Redesigning a minibinder against an NTF2-family protein, one trial at a time

The target is a nuclear transport factor 2 family protein from Cytophagales, and the sequence below may be just one domain of it. NTF2-like proteins share a compact fold in which helices pack against a curved sheet.

Target: MKTNILTLAMSLLLATACQAQSNKEEKLVKQVIMNFSSFGDQQDADGLDKLLDANFRIVMNQLFGSKEVSVMDKTTYLEKIRTKEFGGDKREVKIQNLQIDGKTALARVTLKGTKMTMVSMLQLIKNHAGHWQLVSDLPTIL

The site combines a loop, L63 to K67, with neighbouring strand residues M60, E68, S70, M72, M118 and I141. Beside it lie a second loop, E85 to D89, and the K115/M116 stretch. It therefore offers an exposed aromatic ring (F64), greasy side chains, small polar groups and charges of both signs. Everything said here about structure and binding was computed, and none of it was measured.

The binder is a 77-residue helical minibinder.

Starting design: MRRRDELLARAARIFREQLGGDASEAAREEVVEELYEEYGDSADRVLLNFFNLFMRVDYDEMSDEELAEKVREKLAR

Predicted starting complex, target first:
Amino acid sequence: MKTNILTLAMSLLLATACQAQSNKEEKLVKQVIMNFSSFGDQQDADGLDKLLDANFRIVMNQLFGSKEVSVMDKTTYLEKIRTKEFGGDKREVKIQNLQIDGKTALARVTLKGTKMTMVSMLQLIKNHAGHWQLVSDLPTIL
Amino acid sequence: MRRRDELLARAARIFREQLGGDASEAAREEVVEELYEEYGDSADRVLLNFFNLFMRVDYDEMSDEELAEKVREKLAR
């Protein structure tokens, strides 16, 4: 019994530390997702630039019935924000699923705007400097 | 060219109605099929340009004909 008590106490300490780190990472990822929506609404391309990995892409499947998958890279997305072709709405964000596995994360997010509602499957990475950034957006229009 | 302008304006109307929840799936499918018949492989560019226009927060300040004209201009470069 003494060995089992010591093992239990050590396991509880490790479990508590792991939960605290997991909660911290979850809050950081959620904040990046919230900022992604907010900077898009504010048309703040500089803010978005800091949230997006250099290889960030939006992958658009069959939007408006197109037969093709379209890919928009980071540079093109930011330019559409800068020129006000994109952004400028007020979107309500609901993060419906979030999974974090080490330095990768994925989320299912509903973005309800005044003109349309989108569901985005977002992928994030924790970069070498320790910051969470978006690497992929796979949206659908409801 | 008159046929294309009319098709693009009708497409703009259908896509606007779709975003408002008023257009049927069949109406959207029909106009998309007509776009592929008229534009061939370039229909994908037509559809992408409509998507980009409808991403603008002020798209509802433009008429169907104005949206169609902007798409046509983008195709001509």
């Amino acid at each position: 019994m003494k060995t089992n008590i010591l093992t239990l106490a050590m396991s509880l300490l490790l479990a508590t530390a792991c939960q605290a780190q997991s909660n911290k990472e979850e809050k950081l990822v959620k904040q990046v997702i919230m900022n992604f929506s907010s900077f898009g609404d504010q048309q703040d391309a500089d803010g978005l630039d800091k949230l997006l990995d250099a290889n960030f892409r939006i992958v658009m499947n069959q939007l408006f019935g197109s037969k093709e998958v379209s890919v928009m890279d980071k540079t093109t997305y930011l330019e559409k924000i800068r020129t006000k072709e994109f952004g400028g709405d007020k979107r309500e964000v609901k993060i419906q699923n979030l999974q974090i596995d080490g330095k990768t994360a994925l989320a299912r997010v509903t973005l309800k705007g005044t003109k349309m509602t989108m569901v985005s499957m977002l992928q994030l990475i924790k970069n070498h400097a320790g910051h969470w950034q978006l690497v992929s957006d796979l949206p659908t229009i409801l | 060219m008159r046929r294309r302008d009319e098709l693009l304006a009708r497409a703009a109307r259908i896509f606007r109605e779709q975003l408002g929840g008023d257009a049927s799936e069949a109406a959207r499918e029909e106009v998309v099929e007509e776009l592929y018949e008229e534009y061939g492989d370039s229909a994908d560019r037509v559809l992408l340009n409509f998507f980009n226009l409808f991403m603008r927060v002020d798209y509802d300040e433009m008429s169907d004909e104005e949206l169609a004209e902007k798409v046509r201009e983008k195709l001509a470069r």

Each trial changed two binder residues in the incumbent, meaning the best design so far. The starting design was the first incumbent.

Trial 1 made the mutations Y36F and F54L. Y36, on helix 2, lay against target K67 and hydrogen-bonded to its backbone, while F54, on helix 3, packed on target F64. The double mutant was far inferior by the score, so the starting design stayed the incumbent. The model gave no reliable placement for the new side chains. Phenylalanine lacks tyrosine's hydroxyl and cannot make that hydrogen bond, which may be part of the reason, but F54L came along with it.

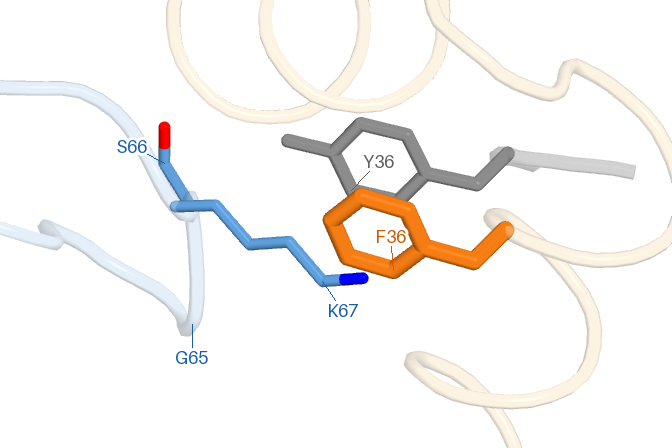
Y36F in trial 1, with the old side chain in gray, the new one in orange and target residues G65, S66 and K67 in blue. Here and below, any dashes link polar atoms that lie close in one sampled model; the discussion ignores those that don't recur across predictions.

Trial 2 paired Y36L with M55L. Y36 had the same K67 contacts as before, and M55, near the end of helix 3, touched target F86, M116 and M118. Predicted binding was far weaker, and the incumbent stayed. Again the interface was not modelled with confidence. Leucine at 36 has neither ring nor hydroxyl, a plausible source of trouble, though the pair cannot be separated.

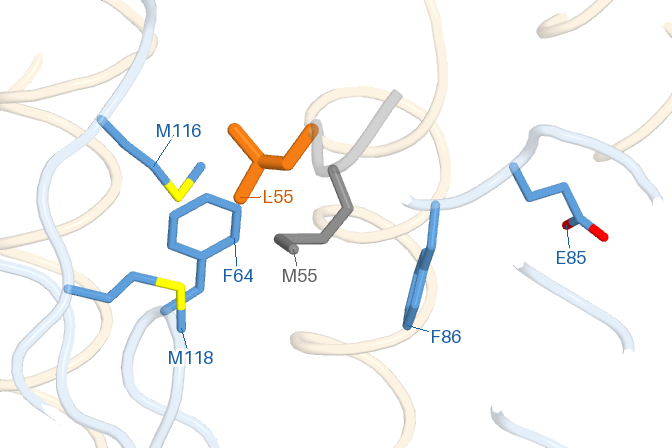
M55L from trial 2, laid onto the earlier design's pose, with target residues F64, E85, F86, M116 and M118.

Trial 3 combined Y36L with F50W, the latter replacing a helix 3 phenylalanine that packed on target F64. This too was predicted to impair binding by a large margin, and the incumbent was kept. With no dependable pose, the contacts cannot say whether the bulkier tryptophan, the loss of Y36 or both were responsible.

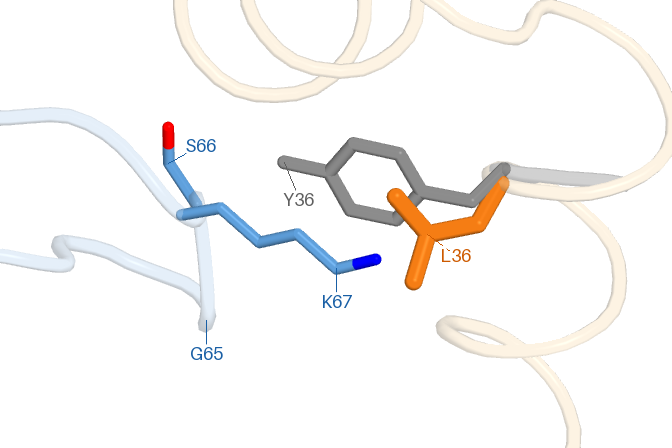
Y36L from trial 3, laid onto the earlier design's pose, with target residues G65, S66 and K67.

Trial 4 tried F50Y with R56H. F50 sat on target F64, and R56, in the loop after helix 3, lay against target E85, its opposite in charge. Predicted affinity fell sharply, leaving the incumbent in place. Neither new residue was placed with confidence. Histidine carries less positive charge than arginine at neutral pH, so a weaker pull towards E85 is possible, but unproven here.

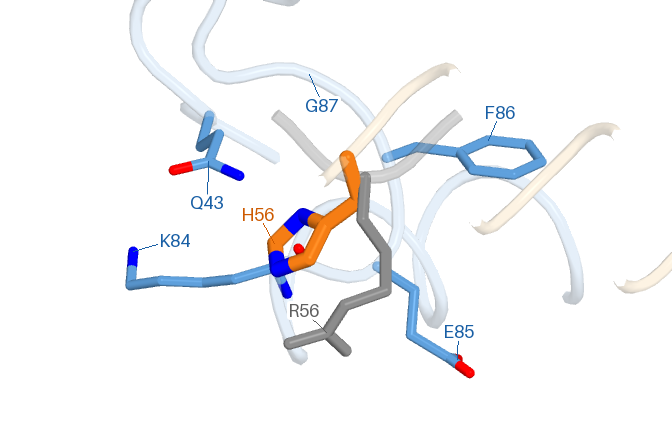
R56H in trial 4, with target residues Q43, K84, E85, F86 and G87.

Trial 5 made L19V and L47M. L19, on helix 1, touched target F64 and M116; L47, on helix 3, touched F64 and S66. The result was far superior by the score, so the double mutant became the incumbent. V19 kept both of its contacts, M47 added target G65, and the binder's Q18 now packed on F64. Methionine's longer, more flexible chain may explain the extra reach, but the two mutations share the credit.

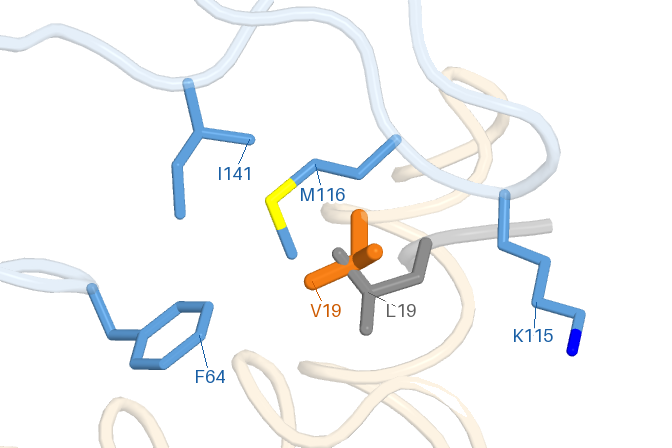
L19V in trial 5, with target residues F64, K115, M116 and I141.

Trial 6 added G20Q and D44H. G20, on helix 1, had no steady contact with the target. D44, on helix 3, hydrogen-bonded to S66 and to the backbone of K67, but also sat close to target E68, a like charge. Predicted binding was stronger, and this design became the new incumbent. H44 hydrogen-bonded to S66 and S70 and still lay against E68, while Y36 gained a hydrogen bond to S66. Q20 touched nothing steadily. Removing a negative charge beside E68 is the likeliest benefit, though G20Q was never tested alone.

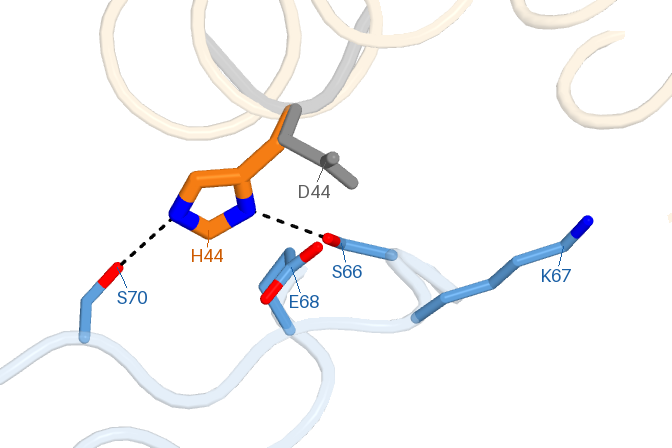
D44H in trial 6, with target residues S66, K67, E68 and S70.

Trial 7 changed F15L and V32H. F15, on helix 1, packed on target F64, and V32, on helix 2, on G65. The variant was inferior by the score, and the incumbent remained. H32 gained a hydrogen bond to the backbone of G65 and L15 still met F64, but Y36 lost its bond to S66. Giving up an aromatic ring against F64 may have cost more than the new polar contact returned.

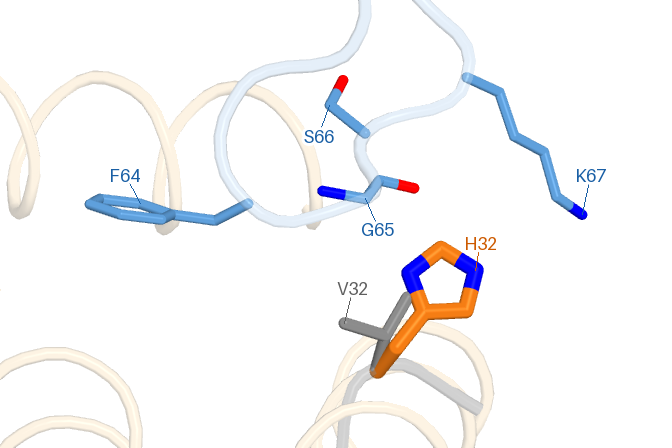
V32H in trial 7, with target residues F64, G65, S66 and K67.

Trial 8 made F54Y and M55S. F54 packed on F64, and M55 on F86 and M116. Predicted affinity fell, so the incumbent stood. Y54 held on to F64, whereas S55 kept F86 and lost M116. Serine is small and polar, so it probably covers this greasy patch less well.

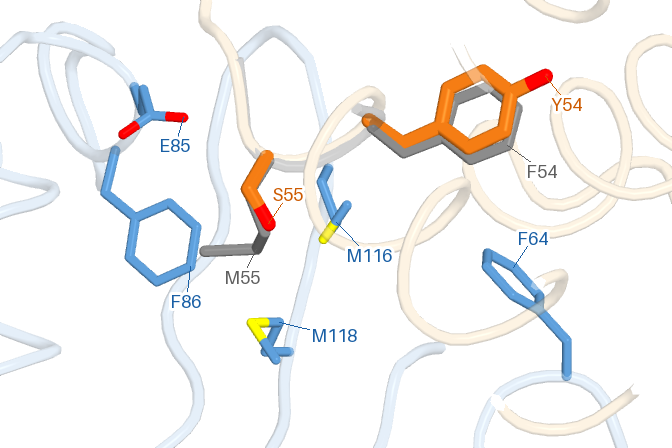
M55S and F54Y in trial 8, with target residues F64, E85, F86, M116 and M118.

Trial 9 altered two loop residues, V57K and Y59S. V57 lay on target G88 and D89; Y59 packed on K115 and hydrogen-bonded to its backbone. The pair was predicted to impair binding, and the incumbent was retained. K57 kept G88 but not D89, S59 had only marginal contact with K115, and D60 lost its salt bridge to K115. The missing tyrosine ring is a reasonable suspect.

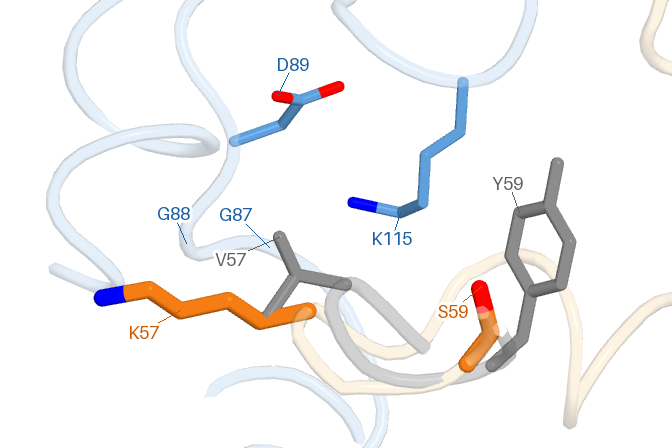
V57K and Y59S in trial 9, with target residues G87, G88, D89 and K115.

Trial 10 tested M47I and V57T. M47 packed on F64 and S66, V57 on G88 and D89. Predicted binding was far weaker, and the incumbent did not change. Yet both new residues kept those contacts, and T57's backbone even hydrogen-bonded to K115. Y36 and H44 swapped their bonds to S66 for bonds to E68, and R56 left E85. These shifts don't account for so large a drop.

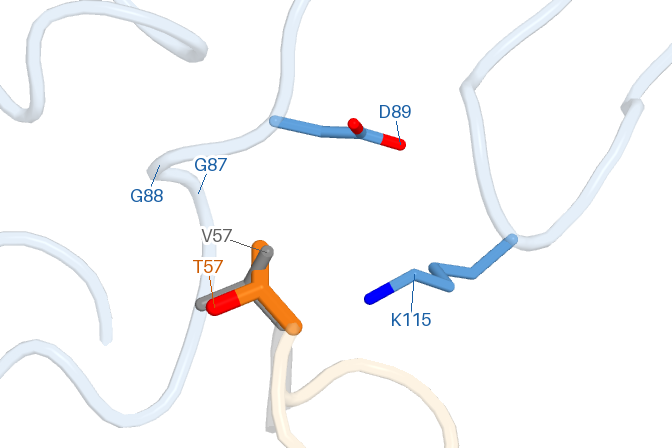
V57T in trial 10, with target residues G87, G88, D89 and K115.

Trial 11 brought L48N and R56N. L48, on helix 3, only grazed target L63 and S70, and R56 packed on E85. The score was essentially level, so the incumbent was not replaced. N48 hydrogen-bonded to S70, and N56 to the backbone of K84 and E85, but Y36 lost S66 and M55 lost M116. Gains and losses may simply have balanced.

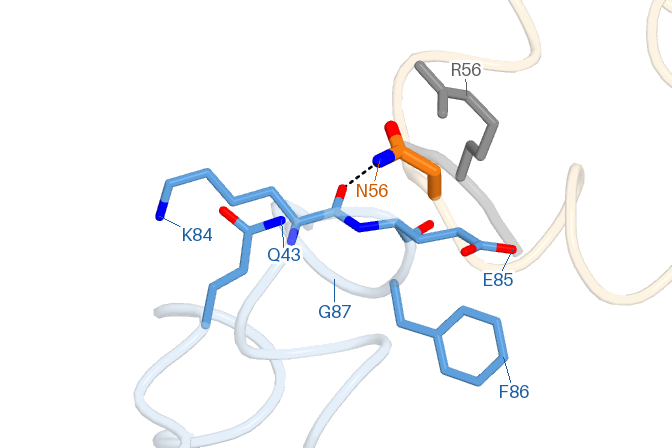
R56N in trial 11, with target residues Q43, K84, E85, F86 and G87.

Trial 12 joined F15L to M47T, at two positions that both packed on F64, with M47 also on S66. By the score it was inferior, and the incumbent held. Both replacements still touched the same target residues, though Y36 lost its bond to S66. Smaller side chains probably bury less of F64, a difference that a list of contacts would not show.

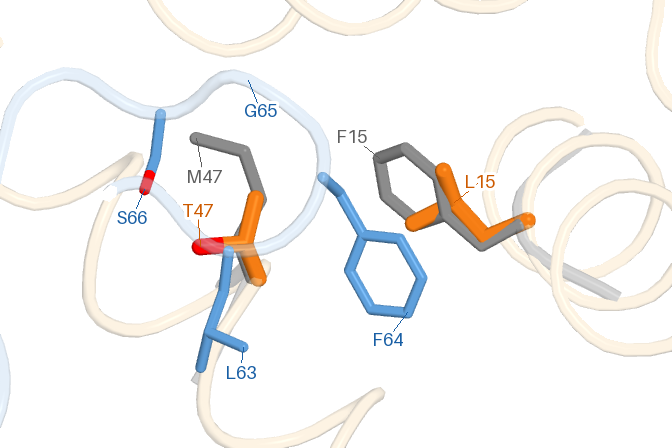
M47T and F15L in trial 12, with target residues L63, F64, G65 and S66.

Trial 13 made R28K and F50Y. R28, on helix 2, came only marginally near F64 and G65, while F50 packed on F64. There was practically no change in predicted affinity, and the incumbent stayed. K28 had no steady contact and Y50 remained on F64. Tyrosine keeps the aromatic ring, which fits the neutral result.

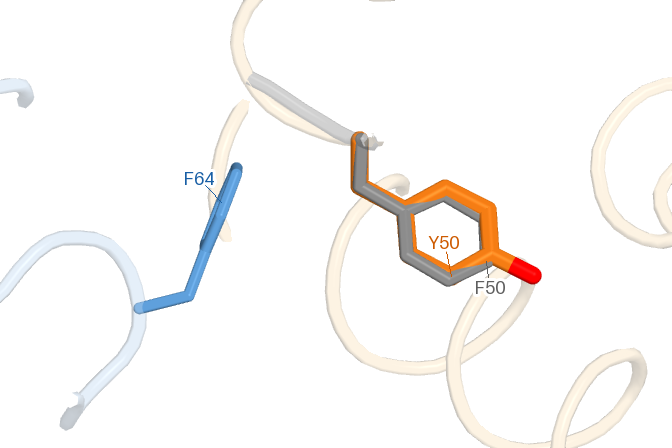
F50Y in trial 13, with target residue F64.

Trial 14 combined F15Y with Y36K. F15 packed on F64; Y36 packed on K67 and hydrogen-bonded to its backbone and to S66. The pair was predicted to weaken binding, so the incumbent carried on. Y15 kept F64 and gained a hydrogen bond to its backbone, but K36 hardly met G65 or K67. A lysine facing K67 brings like charges together, a likely penalty.

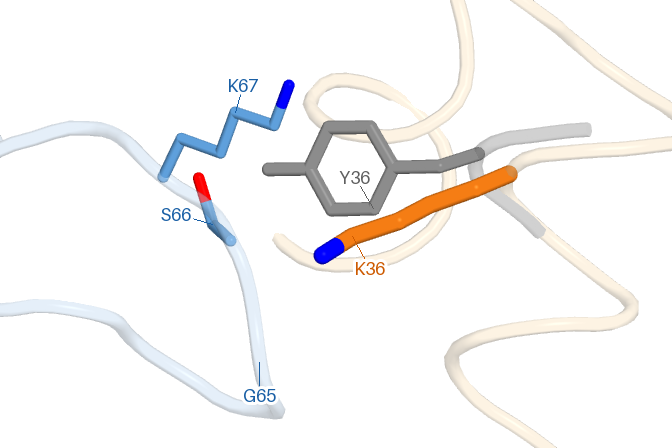
Y36K in trial 14, with target residues G65, S66 and K67.

Trial 15 paired V19T with Y36F. V19 touched F64 and M116, and Y36 had the contacts just described. Predicted affinity dropped by a wide margin, and the incumbent was unchanged. No trustworthy pose emerged. Threonine is more polar than valine and Y36F removes a hydroxyl, so either could have contributed.

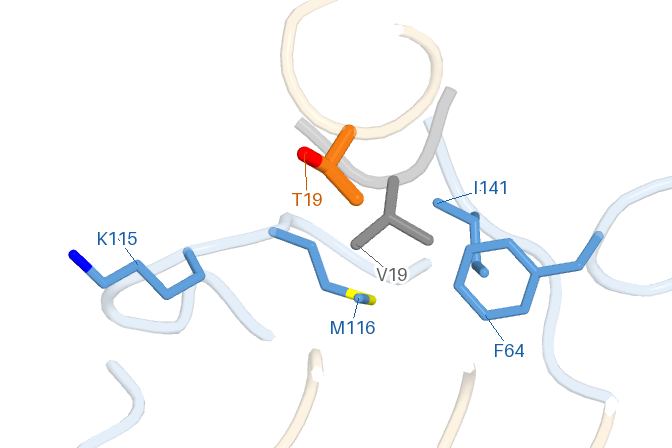
V19T in trial 15, with target residues F64, K115, M116 and I141.

Trial 16 made F15Y and V57E, at positions packing on F64 and on G88 and D89. It was inferior by the score and was not carried forward. Y15 again bonded to F64's backbone, but E57 lost D89 and Y36 lost S66. A glutamate near D89 is a like-charge clash in the making, which may be why.

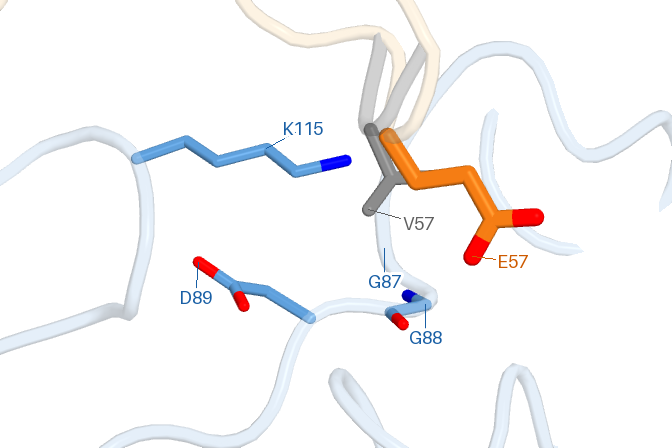
V57E in trial 16, with target residues G87, G88, D89 and K115.

The overall best is therefore the trial 6 design, carrying L19V, G20Q, D44H and L47M. It is far superior to the starting design by the score, with a confidently modelled interface.

Final design: MRRRDELLARAARIFREQVQGDASEAAREEVVEELYEEYGDSAHRVMLNFFNLFMRVDYDEMSDEELAEKVREKLAR

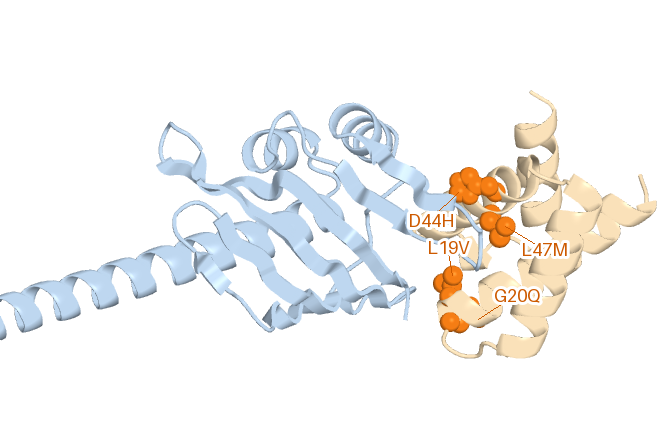
The whole final complex, with the target in pale blue, the binder in pale orange and the side chains that differ from the start as orange spheres.

What does this target want from a binder? The predictions favor a greasy, largely aromatic surface around target F64, built from F15, V19, M47, F50, F54 and, at its edge, M55. Position 50 accepted tyrosine in one pairing but not in an earlier one. Leucine and tyrosine at 15 appeared only in weaker pairs, as did isoleucine and threonine at 47.

Position 36 favors tyrosine, whose ring and hydroxyl serve K67 and S66; phenylalanine, leucine and lysine all came in losing pairs. Position 44 suits a neutral hydrogen-bonding side chain such as histidine, near S66, S70 and E68, better than an acid. At the far edge, the predictions favor keeping V57 against G88 and D89, and Y59 and D60 on K115. Position 56 seems more forgiving, since asparagine was tolerated there.

Avoid placing like charges beside E68, K67 or D89, and avoid trimming the side chains that cover F64 and M116. Because mutations always came in pairs, most of these lessons are leanings, and single mutants would be the way to firm them up.